# Fitting an antibody to the charged helices of a hemerythrin domain

The chemical problem at this site was how to grip a surface crowded with charge. The target, a hemerythrin domain-containing protein from the Terrabacteria group, offered helices rich in carboxylates and arginines, with aromatic and aliphatic side chains scattered among them. Burying such charges costs hydration, which a binder has to repay with well-placed partners.

Target sequence: MCEYCGCRRIPEIERLGREHESIVEIADEAYAQRDDRAARNALLDRLREALVPHAEREERGVFAEARRVGMGGWYVADLEDDHRRFKEVLDDPASLDVPAMVRLLEDLDRHIAIEEYEVFPAAVARFDEDQWNAIDARG

Starting antibody Fv: VH: EVQLVQSGAEVKKPGESLRISCKGSGYKSKRYYITWVRQMPGKGLEWMGRIYSRYSYTNYSPSFQGHVTISADKSISTAYLQWSSLKASDTAMYYCARSSEKLLSVQVYWGQGTLVTVSS VL: DIQMTQSPSSLSASVGDRVTITCRASQSVRFYLNWYQQKPGKAPKLLIYAIFNLQSGVPSRFSGSGSGTDFTLTISSLQPEDFATYYCQQTISSDSITFGQGTKVEIK

Predicted starting complex, target first:
């Protein structure tokens, strides 16, 4: 299996990886500010603003192509369910106590790990140039 | 190679305190869980709780909440399991286990176990 | 809490037999189902993660299957070194993890 790293420079995977890095940085700041409710909630709003377009890009791009070619069907369905749950929880950050927020952030880390270590390497190994061009065309 | 080395066997009396340790080596990742698992003599595996290294945040099984404390000292790559007051029913083998960065949901690496005997 | 029930509690089989162990969850655990092997006096060892993925170094005679609430570990041709206790585990949530009660496999 192709390992997700800098050795394969597929533009879409590089973009998604940079978006993961940005999402993780915001999550780290939200955790650091967990006892300052106003600052924490502002950071959780920023997390949602980064996560929603990122999730939509994954779903219309890599995940859609994975479904079309029968790759990782159970991964993809469960990852899309995670996206819905994250968006729903982040719609009301004021309702989260610290334990609930930390659970969300840990679940996000687990979710990103599945994408980076299972889904993206499988896509790099299996998708041809036409599939990557189709993904790029969807933006 | 990732290794987890646990502290040695303990013989204690009810009411005594105890802290056992799990020292890790051979890894650079900052994203992993350390999990503690109890196995009573002749019984199966029981999840006790875990600490996530990145946030230093702990969670416990309801059966162990308030009875044990899980902690870590990141400067020496060591996790701890601690009782303030042991019971005879705490007699068991205790394992620490660690996830990998790839497999955060899974106990990939296991310590050798620490036998704790609590008897009056 | 999600209960994990294994069946059978123990079994005896001959070298070369096909062995099947089942695990049932009280509610869906999606793909967060793992299998461990524990030999007497040893720490558990990961065999299978995410229902059917073999951990590195695990022989291909081991396989996993199932979905949602019903899962199976299969040993296609039992070997003498497979004498052990096998545990399923769910890890769907980062704050709740449950093992099955275990299945002891004895070689005839």
């Amino acid at each position: 299996m192709c390992e997700y790293c800098g050795c394969r420079r597929i533009p879409e995977i590089e973009r998604l990886g940079r978006e993961h890095e940005s999402i993780v940085e915001i999550a780290d700041e939200a955790y650091a500010q967990r006892d300052d409710r106003a600052a924490r909630n502002a950071l959780l709003d920023r997390l949602r603003e980064a996560l929603v377009p990122h999730a939509e890009r994954e779903e219309r791009g890599v995940f859609a192509e994975a479904r079309r070619v029968g790759m990782g069907g159970w991964y993809v369905a469960d990852l899309e369910d995670d996206h819905r749950r994250f968006k729903e929880v982040l719609d009301d950050p004021a309702s989260l106590d610290v334990p609930a927020m930390v659970r969300l952030l840990e679940d996000l880390d687990r979710h990103i790990a599945i994408e980076e270590y299972e889904v993206f390497p499988a896509a790099v190994a299996r998708f041809d140039e036409d599939q990557w061009n189709a993904i790029d065309a969807r933006g | 190679e990732v290794q987890l080395v646990q502290s040695g066997a303990e013989v204690k009396k009810p009411g005594e305190s105890l802290r056992i340790s799990c020292k890790g080596s051979g890894y650079k990742s900052k994203r992993y869980y350390i999990t503690w698992v109890r196995q009573m003599p002749g019984k199966g595996l029981e999840w006790m709780g875990r600490i996530y290294s990145r946030y230093s945040y702990t969670n416990y099984s309801p059966s162990f909440q308030g009875h044990v404390t899980i902690s870590a000292d990141k400067s020496i790559s060591t996790a701890y399991l601690q009782w303030s007051s042991l019971k005879a029913s705490d007699t068991a083998m205790y394992y620490c286990a660690r996830s990998s960065e790839k497999l955060l949901s899974v106990q990939v690496y296991w310590g050798q176990g620490t036998l704790v005997t609590v008897s009056s | 809490d999600i209960q994990m029930t294994q069946s059978p509690s123990s079994l005896s089989a001959s070298v070369g037999d096909r062995v099947t162990i089942t695990c049932r969850a009280s509610q869906s655990v999606r793909f967060y189902l793992n299998w461990y092997q524990q030999k007497p006096g040893k720490a558990p060892k990961l065999l299978i993660y995410a229902i059917f993925n073999l951990q590195s170094g695990v022989p291909s005679r081991f396989s996993g299957s199932g979905s949602g609430t019903d899962f199976t570990l299969t040993i296609s041709s039992l070997q003498p070194e497979d004498f052990a206790t096998y545990y399923c585990q769910q890890t769907i949530s980062s704050d709740s993890i449950t093992f099955g009660q275990g299945t002891k496999v004895e070689i005839k």

All structures and binding outcomes here were computed, not measured. Numbering runs sequentially along each chain. Binder residues carry HC (heavy chain) or LC (light chain), and unprefixed residues belong to the target. Each design was made from the best so far, called the parent.

## Around E106 and along the light-chain edge

The first design carried HC R50->F and HC Y57->P, and its predicted affinity fell far below the parent's. HC R50 had formed a salt bridge with E106, while HC Y57 lay against P99 and V102. No reliable pose emerged, so the lost charge pair could not be separated from any backbone strain caused by proline.

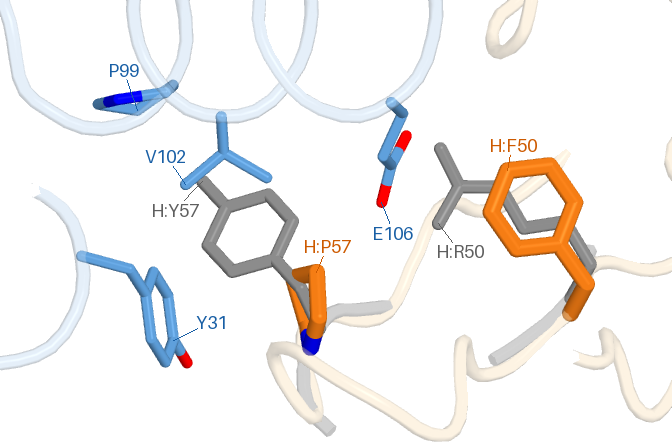
HC R50->F and HC Y57->P with Y31, P99, V102 and E106; in close-ups, old side chains are gray, new ones orange and target residues blue. Each close-up shows one of several predicted models, with close polar atoms joined by dashes; only those that persist from model to model count as bonds in the text.

For HC Y33->S, HC S53->L and LC S94->R, the computation gave weaker binding. Serine lost the packing and hydrogen bond that HC Y33 had offered E106, and HC 53 made no lasting contact either way. LC R94 paired with E106 and D107 but brought its positive charge close to R103. The new salt bridges apparently did not cover those costs.

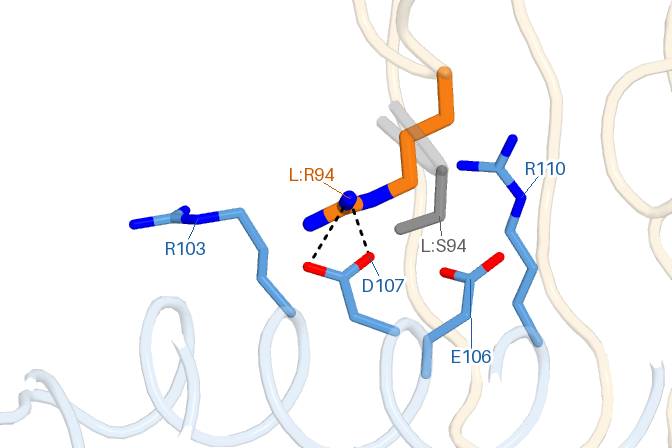
LC S94->R with R103, E106, D107 and R110.

With LC R30->L and LC F52->H, the design was expected to roughly match the parent. Leucine gave up salt bridges to D78 and D82 and rested against D78 and D81, while histidine kept the contact with W74. Those salt bridges seemed dispensable, perhaps because water competes well for exposed charges.

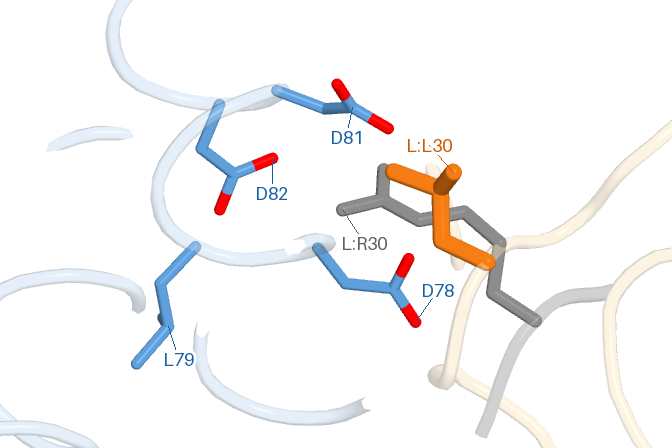
LC R30->L with D78, L79, D81 and D82.

Relative to the parent, HC Y52->L with LC Y49->H probably bound far worse, by the prediction. HC Y52 had covered E106 and D109 and hydrogen-bonded to D109, which leucine cannot do, whereas LC Y49 only grazed E118. That made the HC swap the likelier cause, though there was no trustworthy pose to inspect.

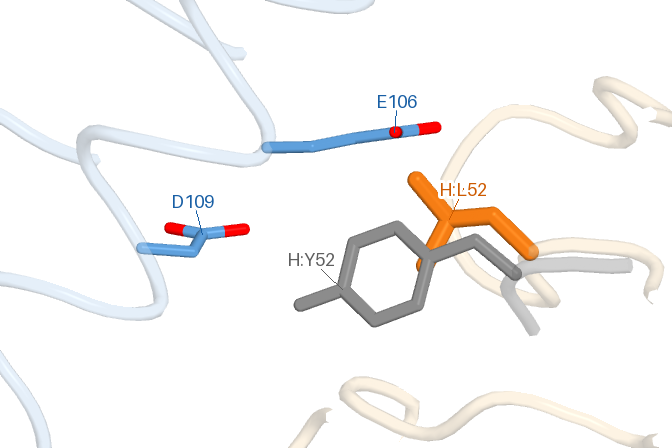
HC Y52->L with E106 and D109.

The next design took LC Y32->F and LC I92->V, and its modelled affinity was about level with the parent's. Both positions had been marginal. Phenylalanine now leaned on R110 and the backbone of LC V92 hydrogen-bonded to it, without evident benefit.

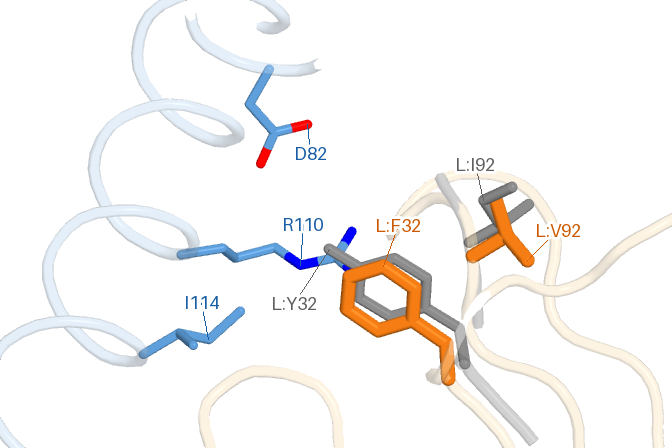
LC Y32->F and LC I92->V with D82, R110 and I114.

## CDR-H2 and the neighboring loops

Tighter binding was computed for HC Y33->H with HC Y57->N, and this design became the parent. Histidine kept the hydrogen bond to E106, though not the packing. Asparagine let go of P99, stayed against V102 and added a hydrogen bond to E106. An extra neutral donor for that carboxylate was a plausible source of the gain, but the swaps were not tested apart.

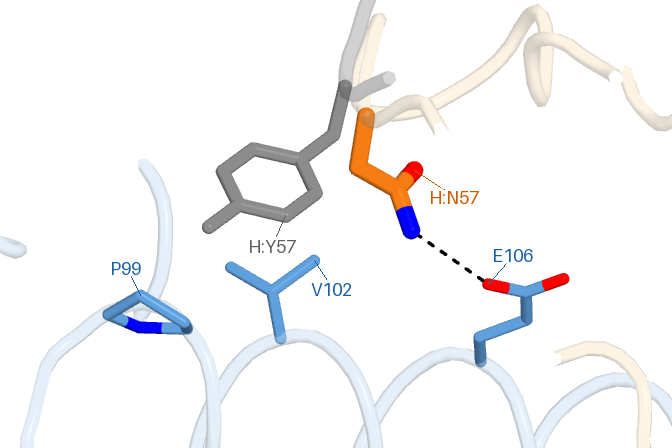
HC Y57->N with P99, V102 and E106.

Had HC Y55->H and HC S105->N gone ahead, the parent was predicted to remain much the better binder. HC Y55 had nestled against Y31, V102 and L105, with a backbone hydrogen bond to Y31, while HC S105 merely brushed R110. The design found no dependable pose. A smaller, more polar ring may have suited that hydrophobic patch poorly.

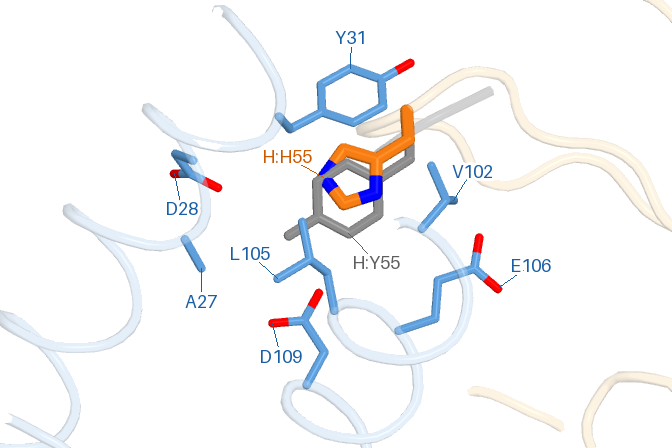
HC Y55->H with A27, D28, Y31, V102, L105, E106 and D109.

Against the same parent, HC Y55->D with LC R30->Q was modelled as binding far worse, again without a credible pose. Glutamine could not keep the salt bridge to D78, but leucine had already lost that harmlessly. Suspicion fell on the aspartate, which would put a charge in a hydrophobic patch flanked by acids.

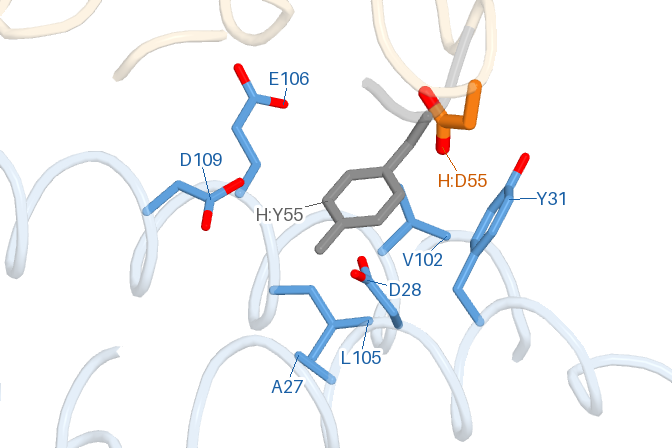
HC Y55->D, laid onto the parent's pose, with A27, D28, Y31, V102, L105, E106 and D109.

A design with LC Y32->N and LC N53->D had about the parent's predicted affinity and was not kept. Asparagine lost the tyrosine's hydrogen bond to D78 and its packing on D78 and R110, while LC 53 stayed on the fringe near Y75. As with phenylalanine earlier, LC 32 seemed tolerant.

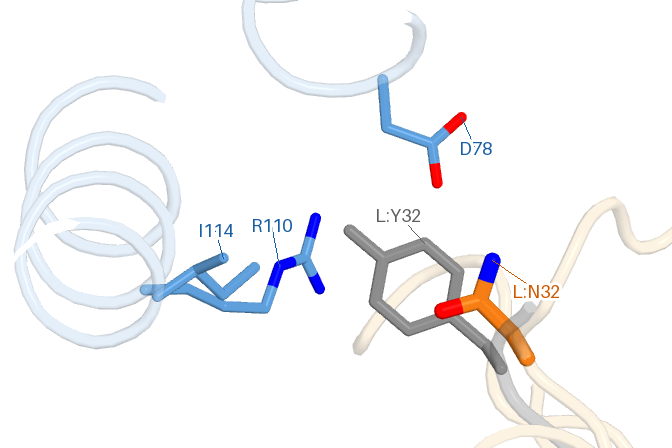
LC Y32->N with D78, R110 and I114.

## Between D28 and V102

For HC H33->Y, HC R54->H and LC T91->D, the computation indicated tighter binding, and all three were carried forward. The restored tyrosine again packed on E106 as well as hydrogen-bonding to it. HC H54 kept only a hydrogen bond to D28, where arginine had salt-bridged D28 and D109 and reached the V24 backbone, but HC R31 now paired with D28. LC D91 retained the backbone hydrogen bond to R110, whose charge may also have favored an acid nearby. No single swap could be credited.

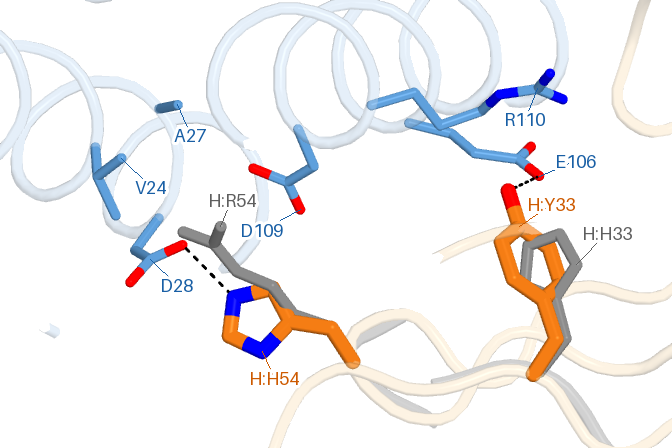
HC R54->H and HC H33->Y with V24, A27, D28, E106, D109 and R110.

With HC N57->V and LC R30->Y in place, the design was expected to trail the parent by a wide margin. Valine still touched V102 but could not hydrogen-bond to E106. The tyrosine lost the salt bridge to D78 and hardly engaged the target. Given the earlier tolerance at LC 30, the missing amide was the likelier problem.

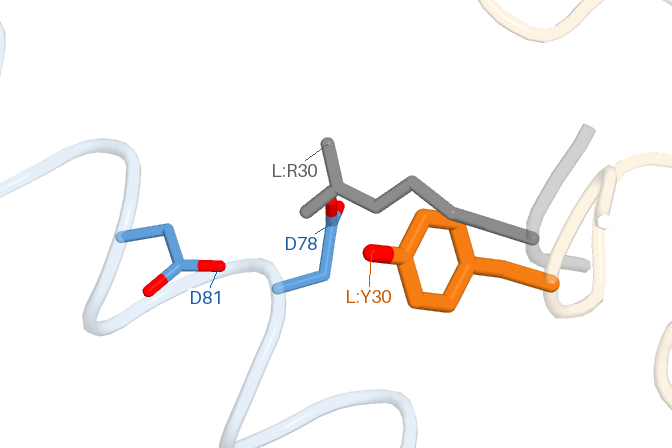
LC R30->Y with D78 and D81.

Compared with the parent, HC Y33->W with HC N57->M was predicted to bind far worse. Tryptophan packed on E106 and methionine on P99 and V102, yet both hydrogen bonds from these positions to E106 disappeared. Covering a carboxylate while removing its partners was probably costly, and new polar contacts to D28 and E118 did not rescue the design.

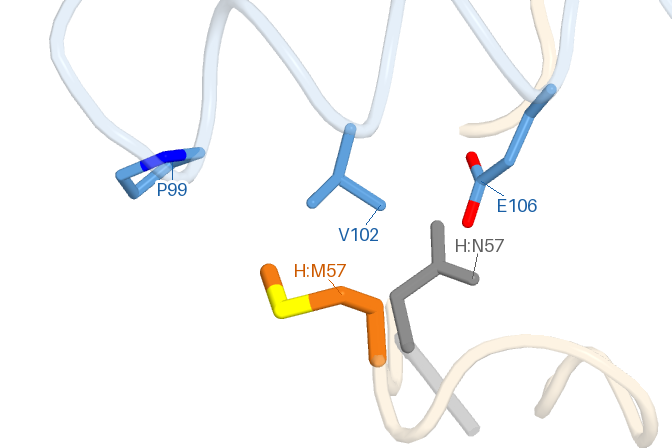
HC N57->M with P99, V102 and E106.

## The G73–Y75 loop

The following design introduced LC R30->G and LC F31->M; its predicted affinity rose, and it became the parent. Glycine gave up the salt bridge to D78. Where phenylalanine had lain on W74, Y75 and D78, methionine settled against G73 and Y75, with a backbone hydrogen bond to D78. LC Y32 and LC A50 also closed on Y75. The added flexibility may have let CDR-L1 fit the target's loop more snugly.

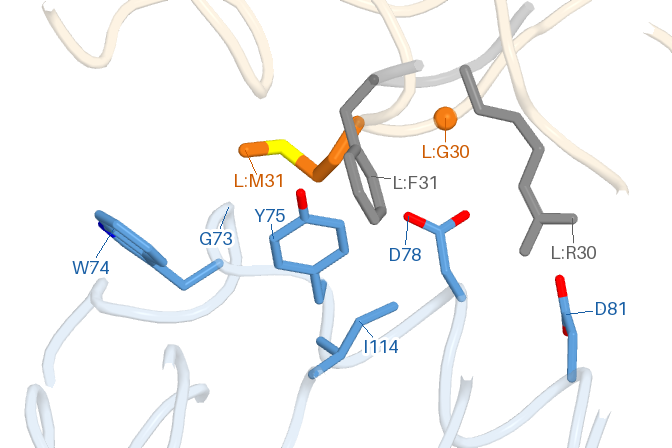
LC F31->M and LC R30->G with G73, W74, Y75, D78, D81 and I114.

## The face from R103 to R110

Far weaker binding was computed for HC R50->D with HC Y52->K. In this parent HC R50 sat near the like-charged R110, yet aspartate found no steady partner there. Lysine salt-bridged E106 but abandoned the tyrosine's hold on D109, and HC Y33 lost E106 too. One new charge pair apparently could not replace two well-seated tyrosines.

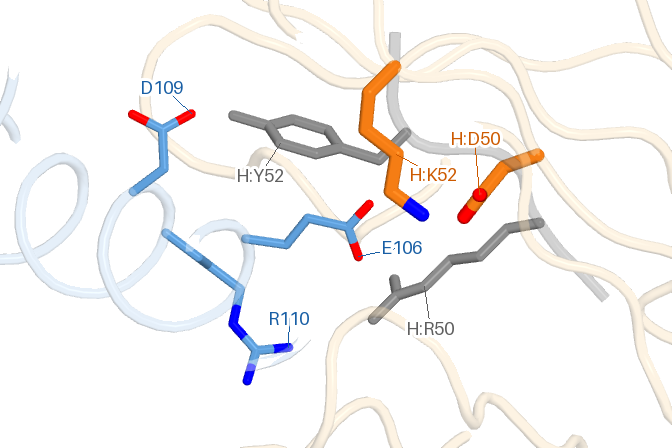
HC Y52->K and HC R50->D with E106, D109 and R110.

If HC Y55->D and HC L103->Q were adopted, the model left the parent far ahead. Aspartate kept none of the tyrosine's contacts with Y31, V102, L105 and E106. The whole pose changed, and HC 103 went from grazing E118 to grazing G70. Every design replacing HC Y55 had thus fared badly, though always with a second swap.

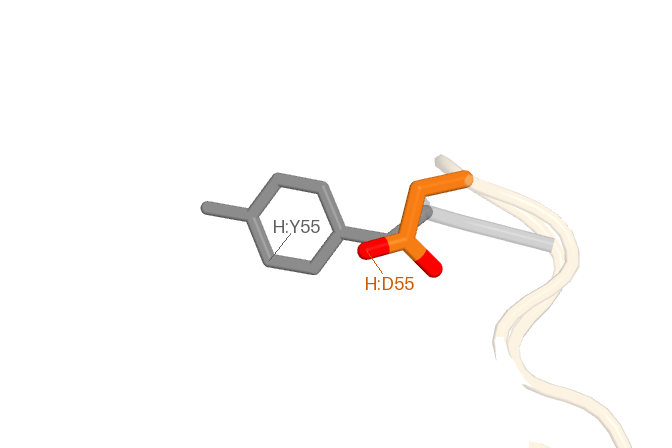
HC Y55->D, with the parent laid onto the new pose and no target residue close enough to draw.

Relative to the parent, LC D91->E with LC S94->Y probably bound worse, according to the model. Glutamate lost the backbone hydrogen bond to R110, and HC S105 lost its bond to that arginine as well. Tyrosine kept serine's hydrogen bond to R103, but only packed against E106 instead of bonding to it. Like arginine before it, tyrosine may have been too bulky at LC 94.

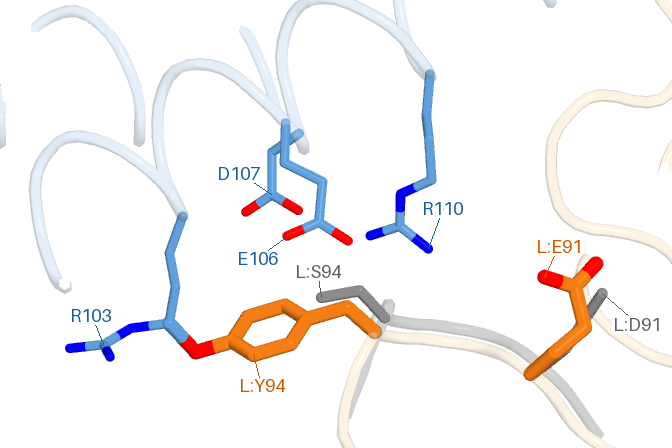
LC S94->Y and LC D91->E with R103, E106, D107 and R110.

## What this target wants

The best design overall differed from the start by HC R54->H, HC Y57->N, LC R30->G, LC F31->M and LC T91->D. It had a confidently modelled interface and was predicted to bind far better than the starting antibody.

Its sequence: VH: EVQLVQSGAEVKKPGESLRISCKGSGYKSKRYYITWVRQMPGKGLEWMGRIYSHYSNTNYSPSFQGHVTISADKSISTAYLQWSSLKASDTAMYYCARSSEKLLSVQVYWGQGTLVTVSS VL: DIQMTQSPSSLSASVGDRVTITCRASQSVGMYLNWYQQKPGKAPKLLIYAIFNLQSGVPSRFSGSGSGTDFTLTISSLQPEDFATYYCQQDISSDSITFGQGTKVEIK

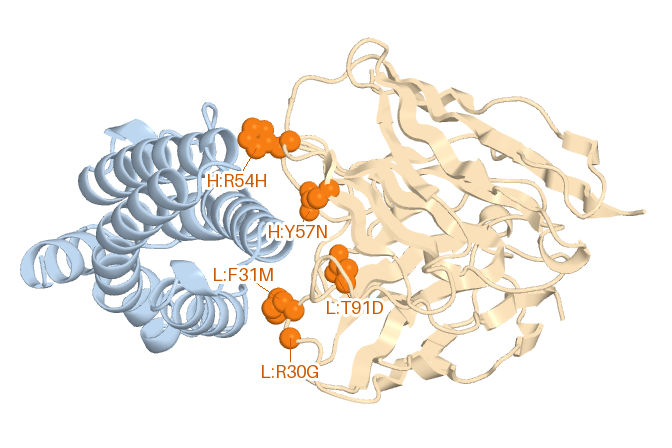
The whole final complex, with the target pale blue, the binder pale orange and side chains that differ from the start as orange spheres.

Above all, the predictions favored neutral hydrogen-bond donors around E106: tyrosine at HC 33 (histidine also served), asparagine at HC 57 and a small serine at LC 94, joined by the untested HC N59. They favored tyrosine at HC 52 for E106 and D109, and at HC 55 for the Y31, V102 and L105 patch. HC R50 was best left alone, although its final contacts did not explain why.

Around that core, the favored design met D28 with HC R31 and HC H54, R110 with LC D91 and HC S105, and the G73–Y75 loop with a flexible LC G30 and LC M31. HC L104 on D109, R110 and A113, HC E101 and HC K102 on Y117, and LC D95 on R103 were never varied. Since swaps came in groups, preferences at single positions remained inferences.

The predictions argued against trading a donor to E106 for hydrophobic bulk, putting an acid at HC 55, enlarging LC 94, or adding salt bridges at the expense of a well-packed tyrosine.